Tuning a nanobody against a DM2 domain-containing protein

The starting design is a 116-residue nanobody that sits against a mostly helical face of its target, a DM2 domain-containing protein from Petrosaviidae (possibly one domain of it). All structures and binding outcomes here come from a prediction model, not from measurement.

Target sequence: MAECPKKVASLIDLANLPTTLREFVGQSQISRLGCFIRVWSYIKDHNLQDQNNKNLVNCDDKLKSILLGKPQVDLAELPMLIKLHFPTEPKR

Starting nanobody: QLQLVESGGGLVQAGGSLRLSCTASGSAIAMGWFRQGPGKEREFVAYILVDIGFAYYADSVKGRFTISRDNAKNTLYLQMNSLKSEDTAVYYCAAHTYSDVDKYVWGKGTRVTVSS

Modelled complex:
């Protein structure tokens, strides 16, 4: 069976959110970059950067709910983890 | 009222280099560059988290472009090397502020033309 991959939403275009990300963001649509900056703002406001390595984030329960349950993530992987919430739309 | 002013655009031959600048009038949580080529949608080029200097790049520019920031001058740079004709675009500086992380602040753009 061949699966035709769907286009991933562009970084600046508004996209519909799945339930878990929608609850975190508090709105039904946001761009991928907007979502990333929201998450980064949350990380800063809650002092979640690791004290010994500023590139690492020690996730609280709220971040875990949108980052695959990971207790710690690297800033380098954060855009990819967020991108996972923005799959291509299936066609009928 | 954050304002962004780009400069450094111009005409350059393929294989050449150019450095774009963007001076911000105030604080931003993140800053970066987008570009829009003729007949194309605006696309991501590079972004930097201002506080820690962590940078992200589009695959099409990795290894050729470098984003950096001069904290003393509140100025963002994009060093563009090994330029190709497909890099021809209007380049826009973009930022998110601490007071409204959901809104993009855009500069007016600076034009880069890469000729063969």
């Amino acid at each position: 069976m061949a699966e035709c991959p769907k286009k991933v939403a562009s970084l600046i275009d508004l996209a519909n959110l799945p339930t878990t990300l929608r609850e975190f963001v508090g709105q039904s649509q946001i761009s991928r970059l907007g979502c990333f900056i929201r998450v980064w703002s949350y990380i800063k406001d809650h002092n979640l950067q690791d004290q010994n390595n500023k590139n690492l984030v020690n996730c609280d329960d709220k971040l875990k709910s949108i980052l695959l349950g990971k207790p710690q993530v690297d800033l380098a992987e954060l855009p990819m983890l967020i991108k996972l919430h923005f799959p291509t739309e299936p066609k009928r | 009222q954050l304002q962004l002013v780009e400069s450094g655009g111009g005409l350059v031959q393929a294989g050449g280099s150019l450095r774009l600048s963007c001076t911000a009038s105030g604080s931003a949580i993140a800053m970066g560059w987008f570009r829009q080529g003729p007949g194309k949608e605006r696309e991501f080029v590079a972004y930097i988290l201002v506080d820690i200097g962590f940078a992200y790049y589009a695959d099409s520019v990795k290894g050729r472009f470098t984003i950096s920031r001069d904290n003393a001058k509140n100025t963002l740079y994009l060093q563009m090397n090994s330029l190709k004709s497909e890099d021809t675009a209007v380049y826009y500086c973009a930022a998110h502020t601490y007071s409204d992380v959901d809104k993009y602040v855009w500069g007016k753009g600076t034009r880069v033309t890469v000729s063969s």

Residues are numbered sequentially along each chain, not by an antibody scheme. The binder's Tyr47, His96 and Tyr104 gather around target Leu33, while its Ile29, Leu49 and Ile52 meet target Trp40. Binder Phe54 and Tyr56 lie by target Leu75. Salt bridges join binder Asp51 to target Lys44 and binder Asp102 to target Arg38. This design is the first reference, and each new design is made from the reference and compared with it.

What do Tyr56→His and Tyr104→Gly do together? The predicted effect is strongly negative. Tyr56 touches target Phe36 and Pro79 and hydrogen-bonds to the Leu75 backbone, while Tyr104 hydrogen-bonds to target Ser31 and Gly34. Histidine has less reach and glycine no side chain, but the variant cannot be placed reliably, so the cause is uncertain.

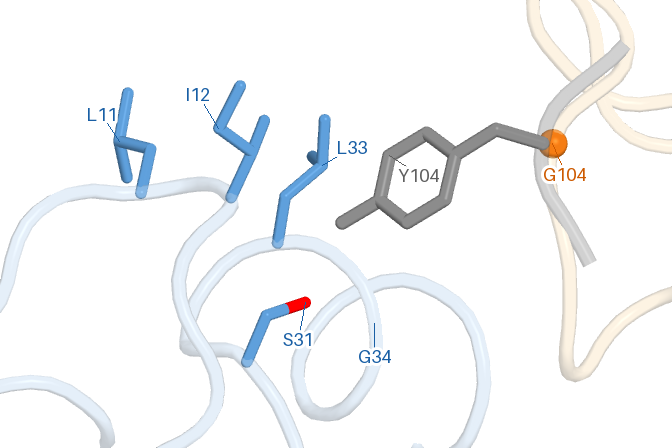
Tyr104→Gly overlaid on the reference pose near target Ser31, Leu33 and Gly34, with the old side chain gray, the new one orange and target residues blue. Throughout, dashed lines are the polar contacts of just the one model drawn; the discussion ignores those that don't recur across predictions.

How does Tyr47→Phe with Asp51→Tyr fare? This design is expected to be a much weaker binder. Tyr47 rests against target Leu33, and Asp51 pairs with target Lys44. No dependable complex emerges, though losing the salt bridge is a plausible cost.

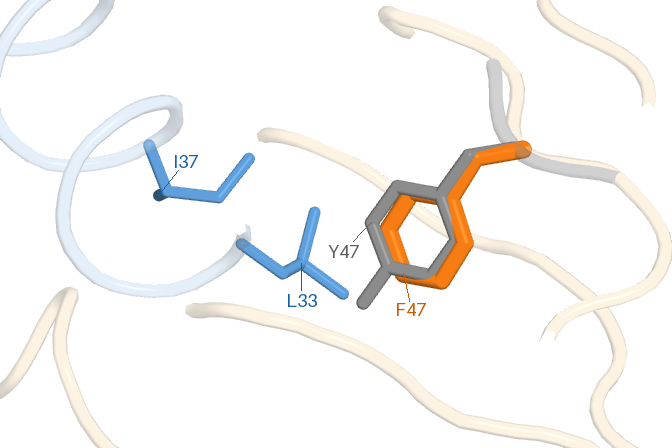
Tyr47→Phe overlaid on the reference pose, beside target Leu33 and Ile37.

What follows from Ile52→Leu and Tyr56→Leu? The pair is predicted to weaken binding greatly. Ile52 touches target Trp40 and Lys54, and leucine keeps its hydrophobic character in another shape. At binder position 56, leucine cannot supply the hydrogen bond to target Leu75. That may matter, but the new contacts are unresolved.

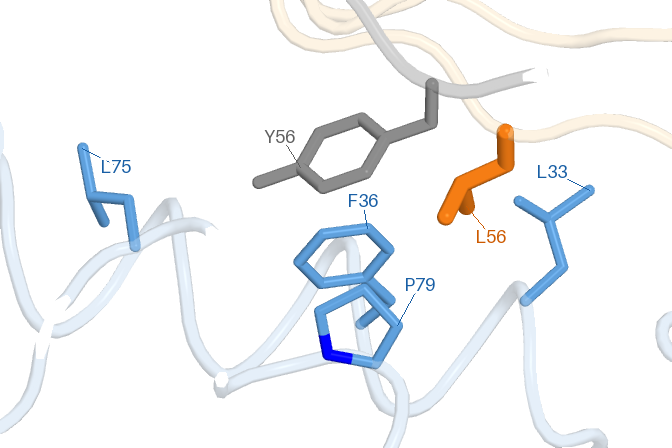
Tyr56→Leu among target Phe36, Leu75 and Pro79.

Do Leu49→Phe and Tyr104→Leu help or hurt? By the model, the design is far less likely to bind, and its position is uncertain. Leu49 fits against target Phe36 and Trp40, where another ring may be too bulky. The loss of Tyr104's hydrogen bonds cannot be judged separately.

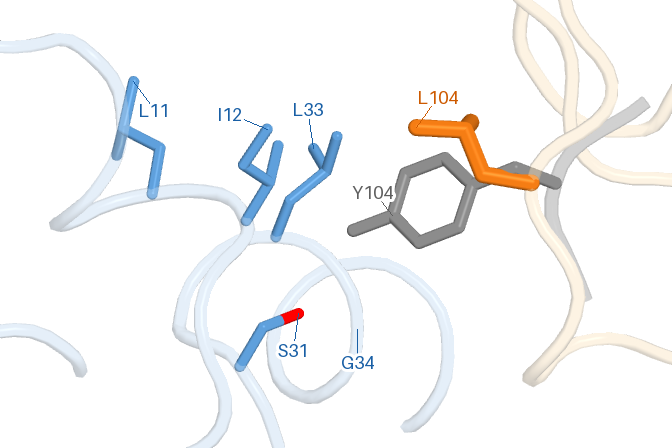
Tyr104→Leu near target Ile12, Ser31 and Leu33.

What happens when Tyr47→Phe accompanies His96→Val? The modelled interface deteriorates. Phe47 keeps target Leu33 and adds Phe36, but Val96 touches only target Ile37, where histidine also reaches Leu33. Elsewhere, binder Ile29 loses target Ser41 and binder Phe34 loses target Leu33, while Asp102 gains target Ile30. These mixed shifts single out neither substitution.

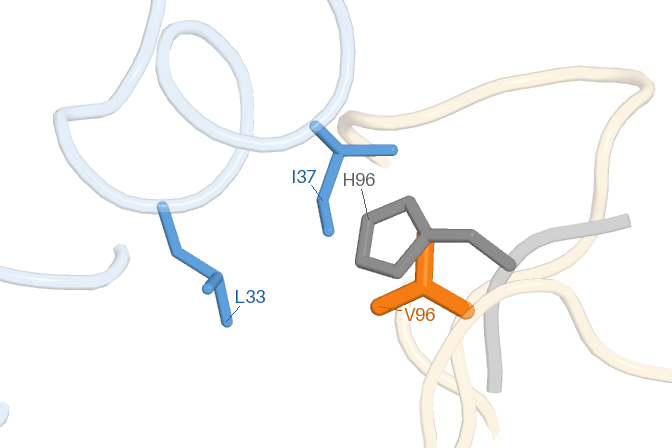
His96→Val beside target Leu33 and Ile37.

How do Asp51→Glu and His96→Ile compare with the reference? Their predicted effect is sharply negative. Glutamate keeps the charge that pairs with target Lys44 but holds it farther out, and isoleucine replaces a polar ring beside target Leu33 and Ile37. With no trustworthy placement, either change could be responsible.

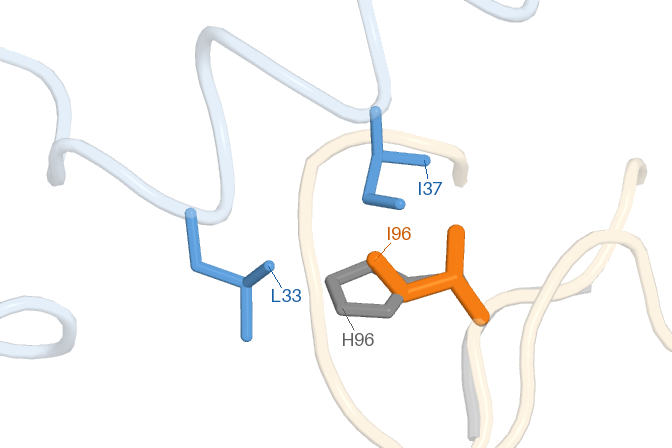
His96→Ile overlaid on the reference pose, with target Leu33 and Ile37.

What comes of Ile29→Thr with Leu49→Asn? A much weaker binder is expected. Ile29 lies against target Trp40 and Ser41, and Leu49 against target Phe36 and Trp40. The new arrangement is unclear, but polar groups probably suit this aromatic patch poorly, since burying them costs hydrogen bonds to water.

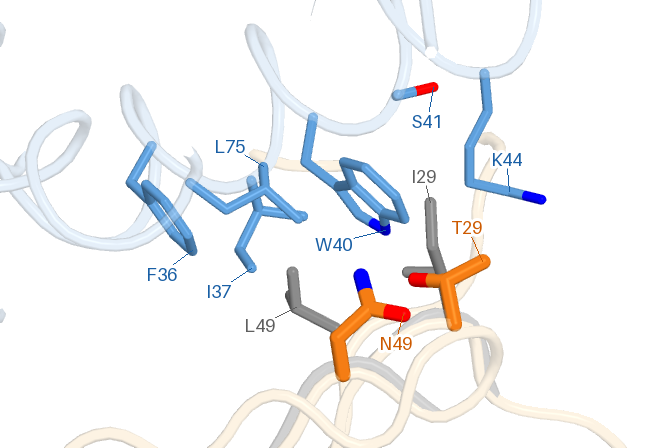
Ile29→Thr and Leu49→Asn overlaid on the reference pose, around target Phe36, Trp40 and Ser41.

And Ile29→Ser with Ile52→Glu? These are predicted to weaken binding severely, leaving no settled complex. Both isoleucines cover target Trp40. Small, polar serine and charged glutamate would probably give that ring less hydrophobic cover, even with target Lys54 nearby as a possible partner for the acid.

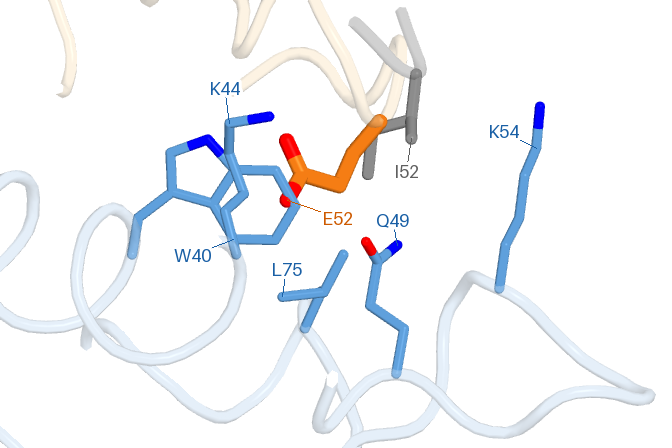
Ile52→Glu overlaid on the reference pose, near target Trp40 and Lys54.

Where do Leu49→Phe and Ile52→Asp lead? The modelled interface deteriorates badly, and no reliable contacts can be read. Both original side chains are aliphatic neighbours of target Trp40, so crowding by the ring, burial of the charge, or both may be at work.

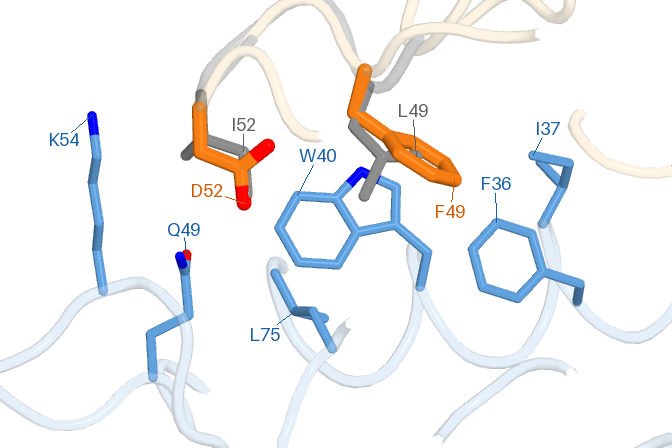
Leu49→Phe and Ile52→Asp overlaid on the reference pose, by target Phe36, Trp40 and Lys54.

What is the effect of Phe54→His and Tyr104→Val? The modelled interface improves, and this design becomes the reference. Binder Phe54 rests against target Asn55, Leu75 and Ala76; histidine keeps the Leu75 contact and hydrogen-bonds to Asn55, suggesting that a polar ring suits this partly polar site. Val104 gives up tyrosine's hydrogen bonds and only grazes target Leu33, while Asp102 gains target Ile30 and Gly34. Tyr104 is therefore dispensable here, and a smaller residue may let Asp102 settle closer, though neither substitution can claim the gain alone.

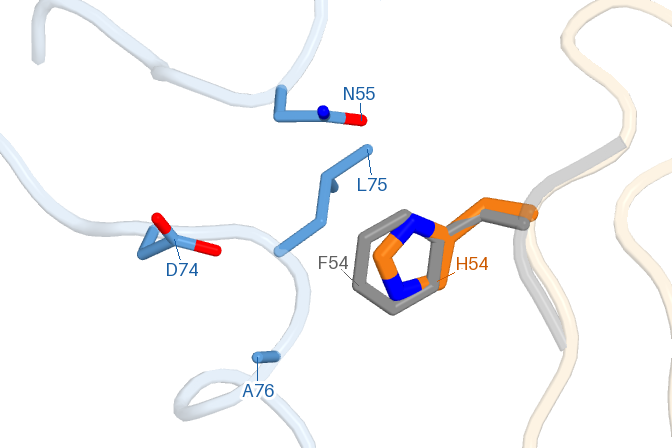
Phe54→His with target Asn55, Leu75 and Ala76.

With His54 and Val104 carried forward, what do Leu49→Met and Tyr98→Glu do? The model makes binding far less likely and finds no convincing placement. Flexible methionine may fit target Phe36 and Trp40 less snugly than leucine. Tyr98 only brushes target Lys44, so its contacts explain little.

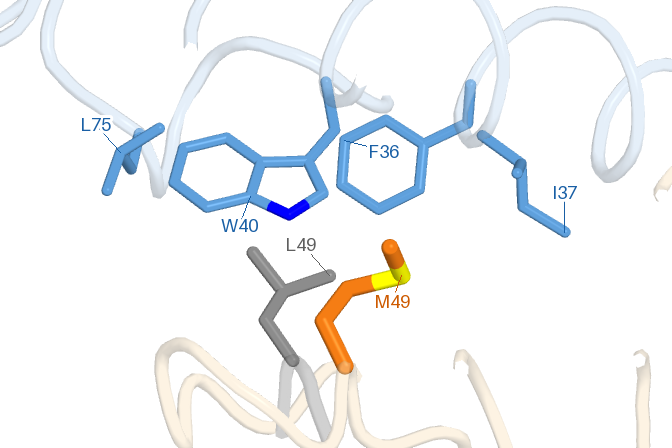
Leu49→Met beside target Phe36, Trp40 and Leu75.

How does a design with Tyr56→Ile and Tyr98→Asn perform? It is expected to bind much more weakly. Tyr56 spans target Phe36, Leu75 and Pro79, and isoleucine has neither its ring nor its hydroxyl. That seems a greater loss than Tyr98's marginal contact, although the variant's geometry is uncertain.

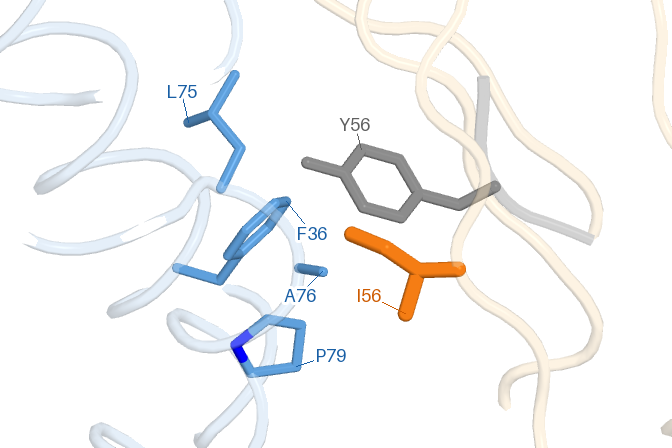
Tyr56→Ile among target Phe36, Leu75 and Pro79.

What about Tyr47→Ile with Ile52→Asp? The predicted effect is heavily negative, with no clear binding arrangement. The binder loses an aromatic ring beside target Leu33 and again brings an acid toward target Trp40. The recurrence suggests, without isolating it, that charge is unwelcome at binder position 52.

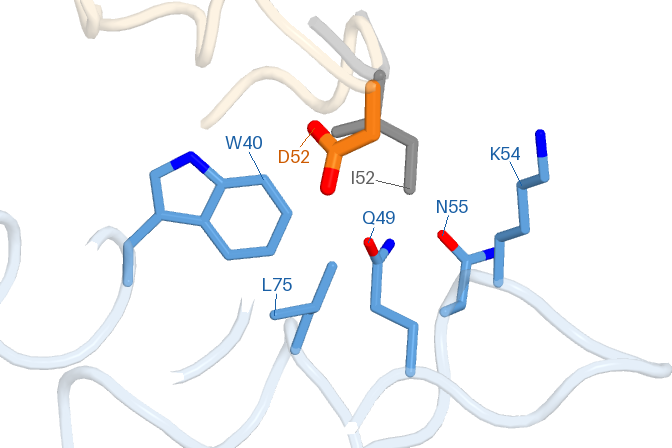
Ile52→Asp overlaid on the reference pose, near target Trp40, Lys54 and Leu75.

How does the interface respond to Tyr56→Val and His96→Phe? In the model it deteriorates greatly, and the new contacts cannot be assigned. Valine is probably too short to span target Phe36, Leu75 and Pro79 as tyrosine does. Phenylalanine also adds bulk and removes polarity beside target Leu33 and Ile37.

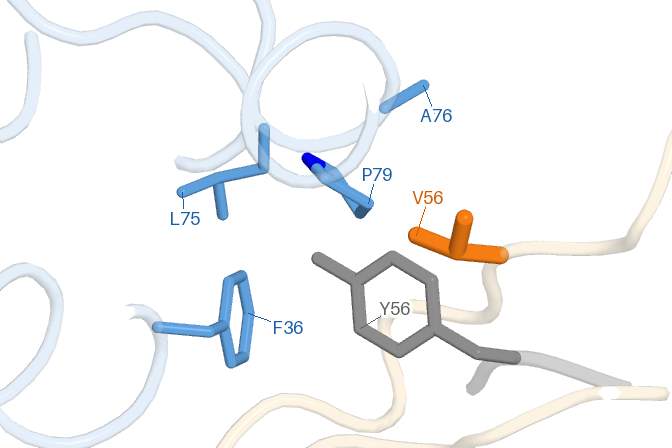
Tyr56→Val with target Phe36, Leu75 and Pro79.

What do Ile52→Val and Val101→Pro bring? They are predicted to strengthen binding, and both enter the reference. Val52 keeps target Trp40 and Lys54 and adds Leu75, while binder Leu49 gains target Leu75 and His54 gains target Ala76. A smaller hydrophobic residue may let this region draw closer. Val101 touches target Ile37, Arg38 and Ser41, whereas proline keeps only Ser41. Any benefit from proline might come from stiffening the loop, which contacts cannot show.

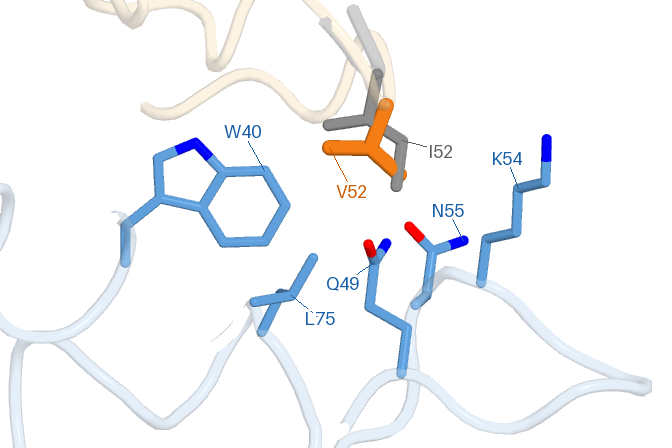
Ile52→Val beside target Trp40, Lys54 and Leu75.

What changes with His54→Phe and His96→Asn? Predicted binding is about the same, so the reference stays. Phe54 touches target Asn55, Leu75 and Ala76 without the hydrogen bond, and Asn96 keeps target Ile37 but loses Leu33. Among other shifts, binder Phe44 trades contact with target Leu11 for a backbone hydrogen bond to target Gln29. Gains and losses may cancel. Since asparagine, like valine earlier, gives up Leu33, polarity may matter more than that contact at binder position 96.

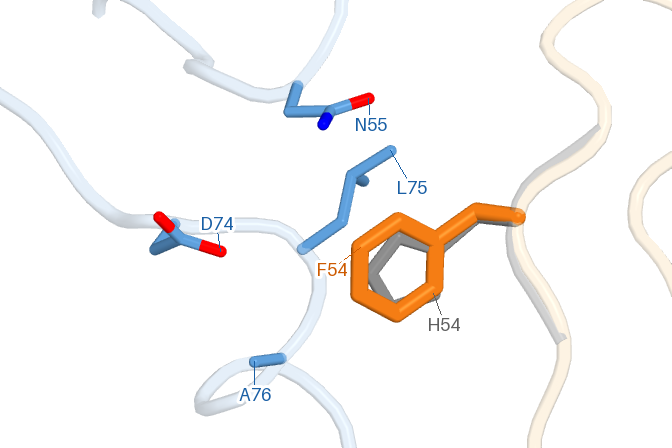
His54→Phe near target Asn55, Leu75 and Ala76, with the reference binder overlaid on the new pose.

How do Leu49→Phe and Asp102→Phe turn out? The design is expected to be a far weaker binder and has no dependable orientation. Leu49 now meets target Phe36, Trp40 and Leu75, perhaps leaving little room for a ring. Phenylalanine also cannot replace Asp102's salt bridge to target Arg38.

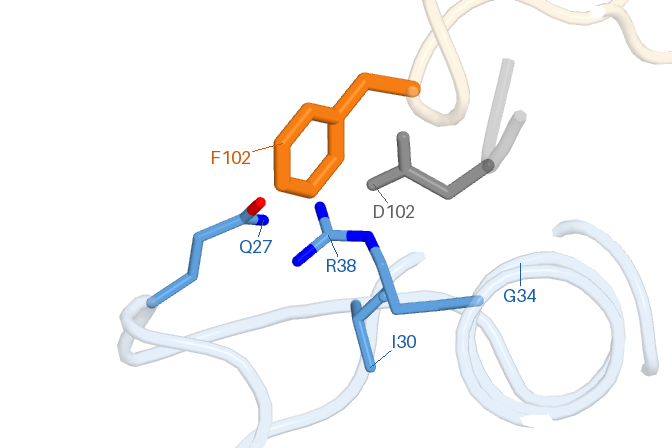
Asp102→Phe overlaid on the reference pose, by target Ile30, Gly34 and Arg38.

What results from Ala30→Gln and Asp102→Ala? Binding becomes much less likely, by the model. Binder Ala30 just skims target Ile37, where glutamine may not fit, and Ala102 offers target Arg38 no opposing charge. Without a reliable complex, both explanations remain inferences.

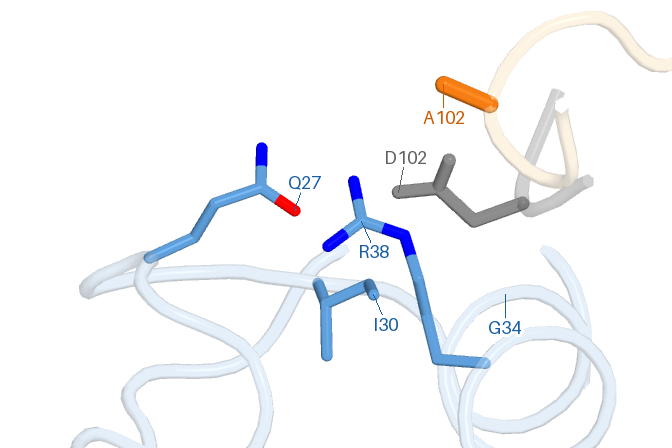
Asp102→Ala beside target Ile30, Gly34 and Arg38.

What happens with Asp102→Lys and Val104→Lys? The predicted effect is strongly negative, and the placement is uncertain. Lys102 would turn attraction to target Arg38 into repulsion, while Lys104 would bring a charge near hydrophobic target Leu33. Either could disrupt the fit.

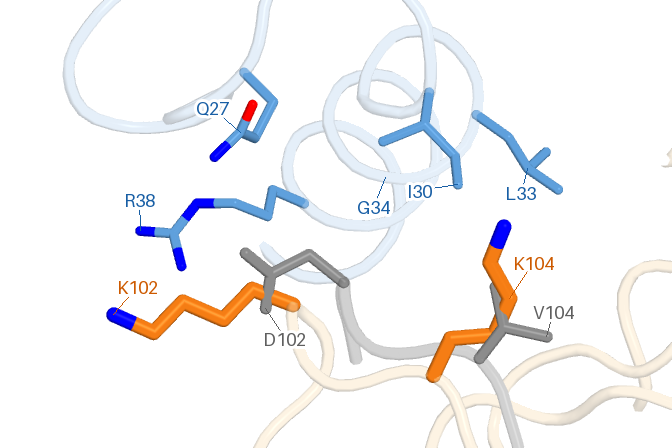
Asp102→Lys and Val104→Lys near target Leu33, Gly34 and Arg38.

The best design overall carries Ile52→Val, Phe54→His, Val101→Pro and Tyr104→Val. It is expected to be a much stronger binder than the start, although confidence in its modelled interface is moderate.

Final nanobody: QLQLVESGGGLVQAGGSLRLSCTASGSAIAMGWFRQGPGKEREFVAYILVDVGHAYYADSVKGRFTISRDNAKNTLYLQMNSLKSEDTAVYYCAAHTYSDPDKVVWGKGTRVTVSS

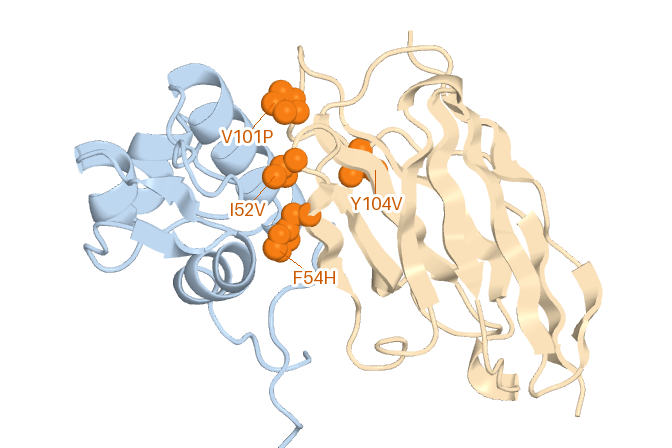
The whole final complex, with the target pale blue, the binder pale orange and side chains that differ from the start as orange spheres.

Because the substitutions come in pairs, lessons about single positions are tentative. The predictions favor aliphatic side chains around target Trp40: isoleucine at binder position 29, leucine at 49 and valine at 52. They favor Tyr56, whose ring meets target Phe36 and Pro79 and which hydrogen-bonds to the Leu75 backbone. Binder Tyr47 and a polar residue at 96 suit the area around target Leu33 and Ile37, while aspartates at binder positions 51 and 102 answer target Lys44 and Arg38.

There is more freedom at binder position 54, where histidine and phenylalanine both appear workable, and the favored design accepts proline at 101 and valine at 104. The predictions argue against polar, charged or bulkier replacements around target Trp40, against shortening Tyr56, and against giving up either salt bridge.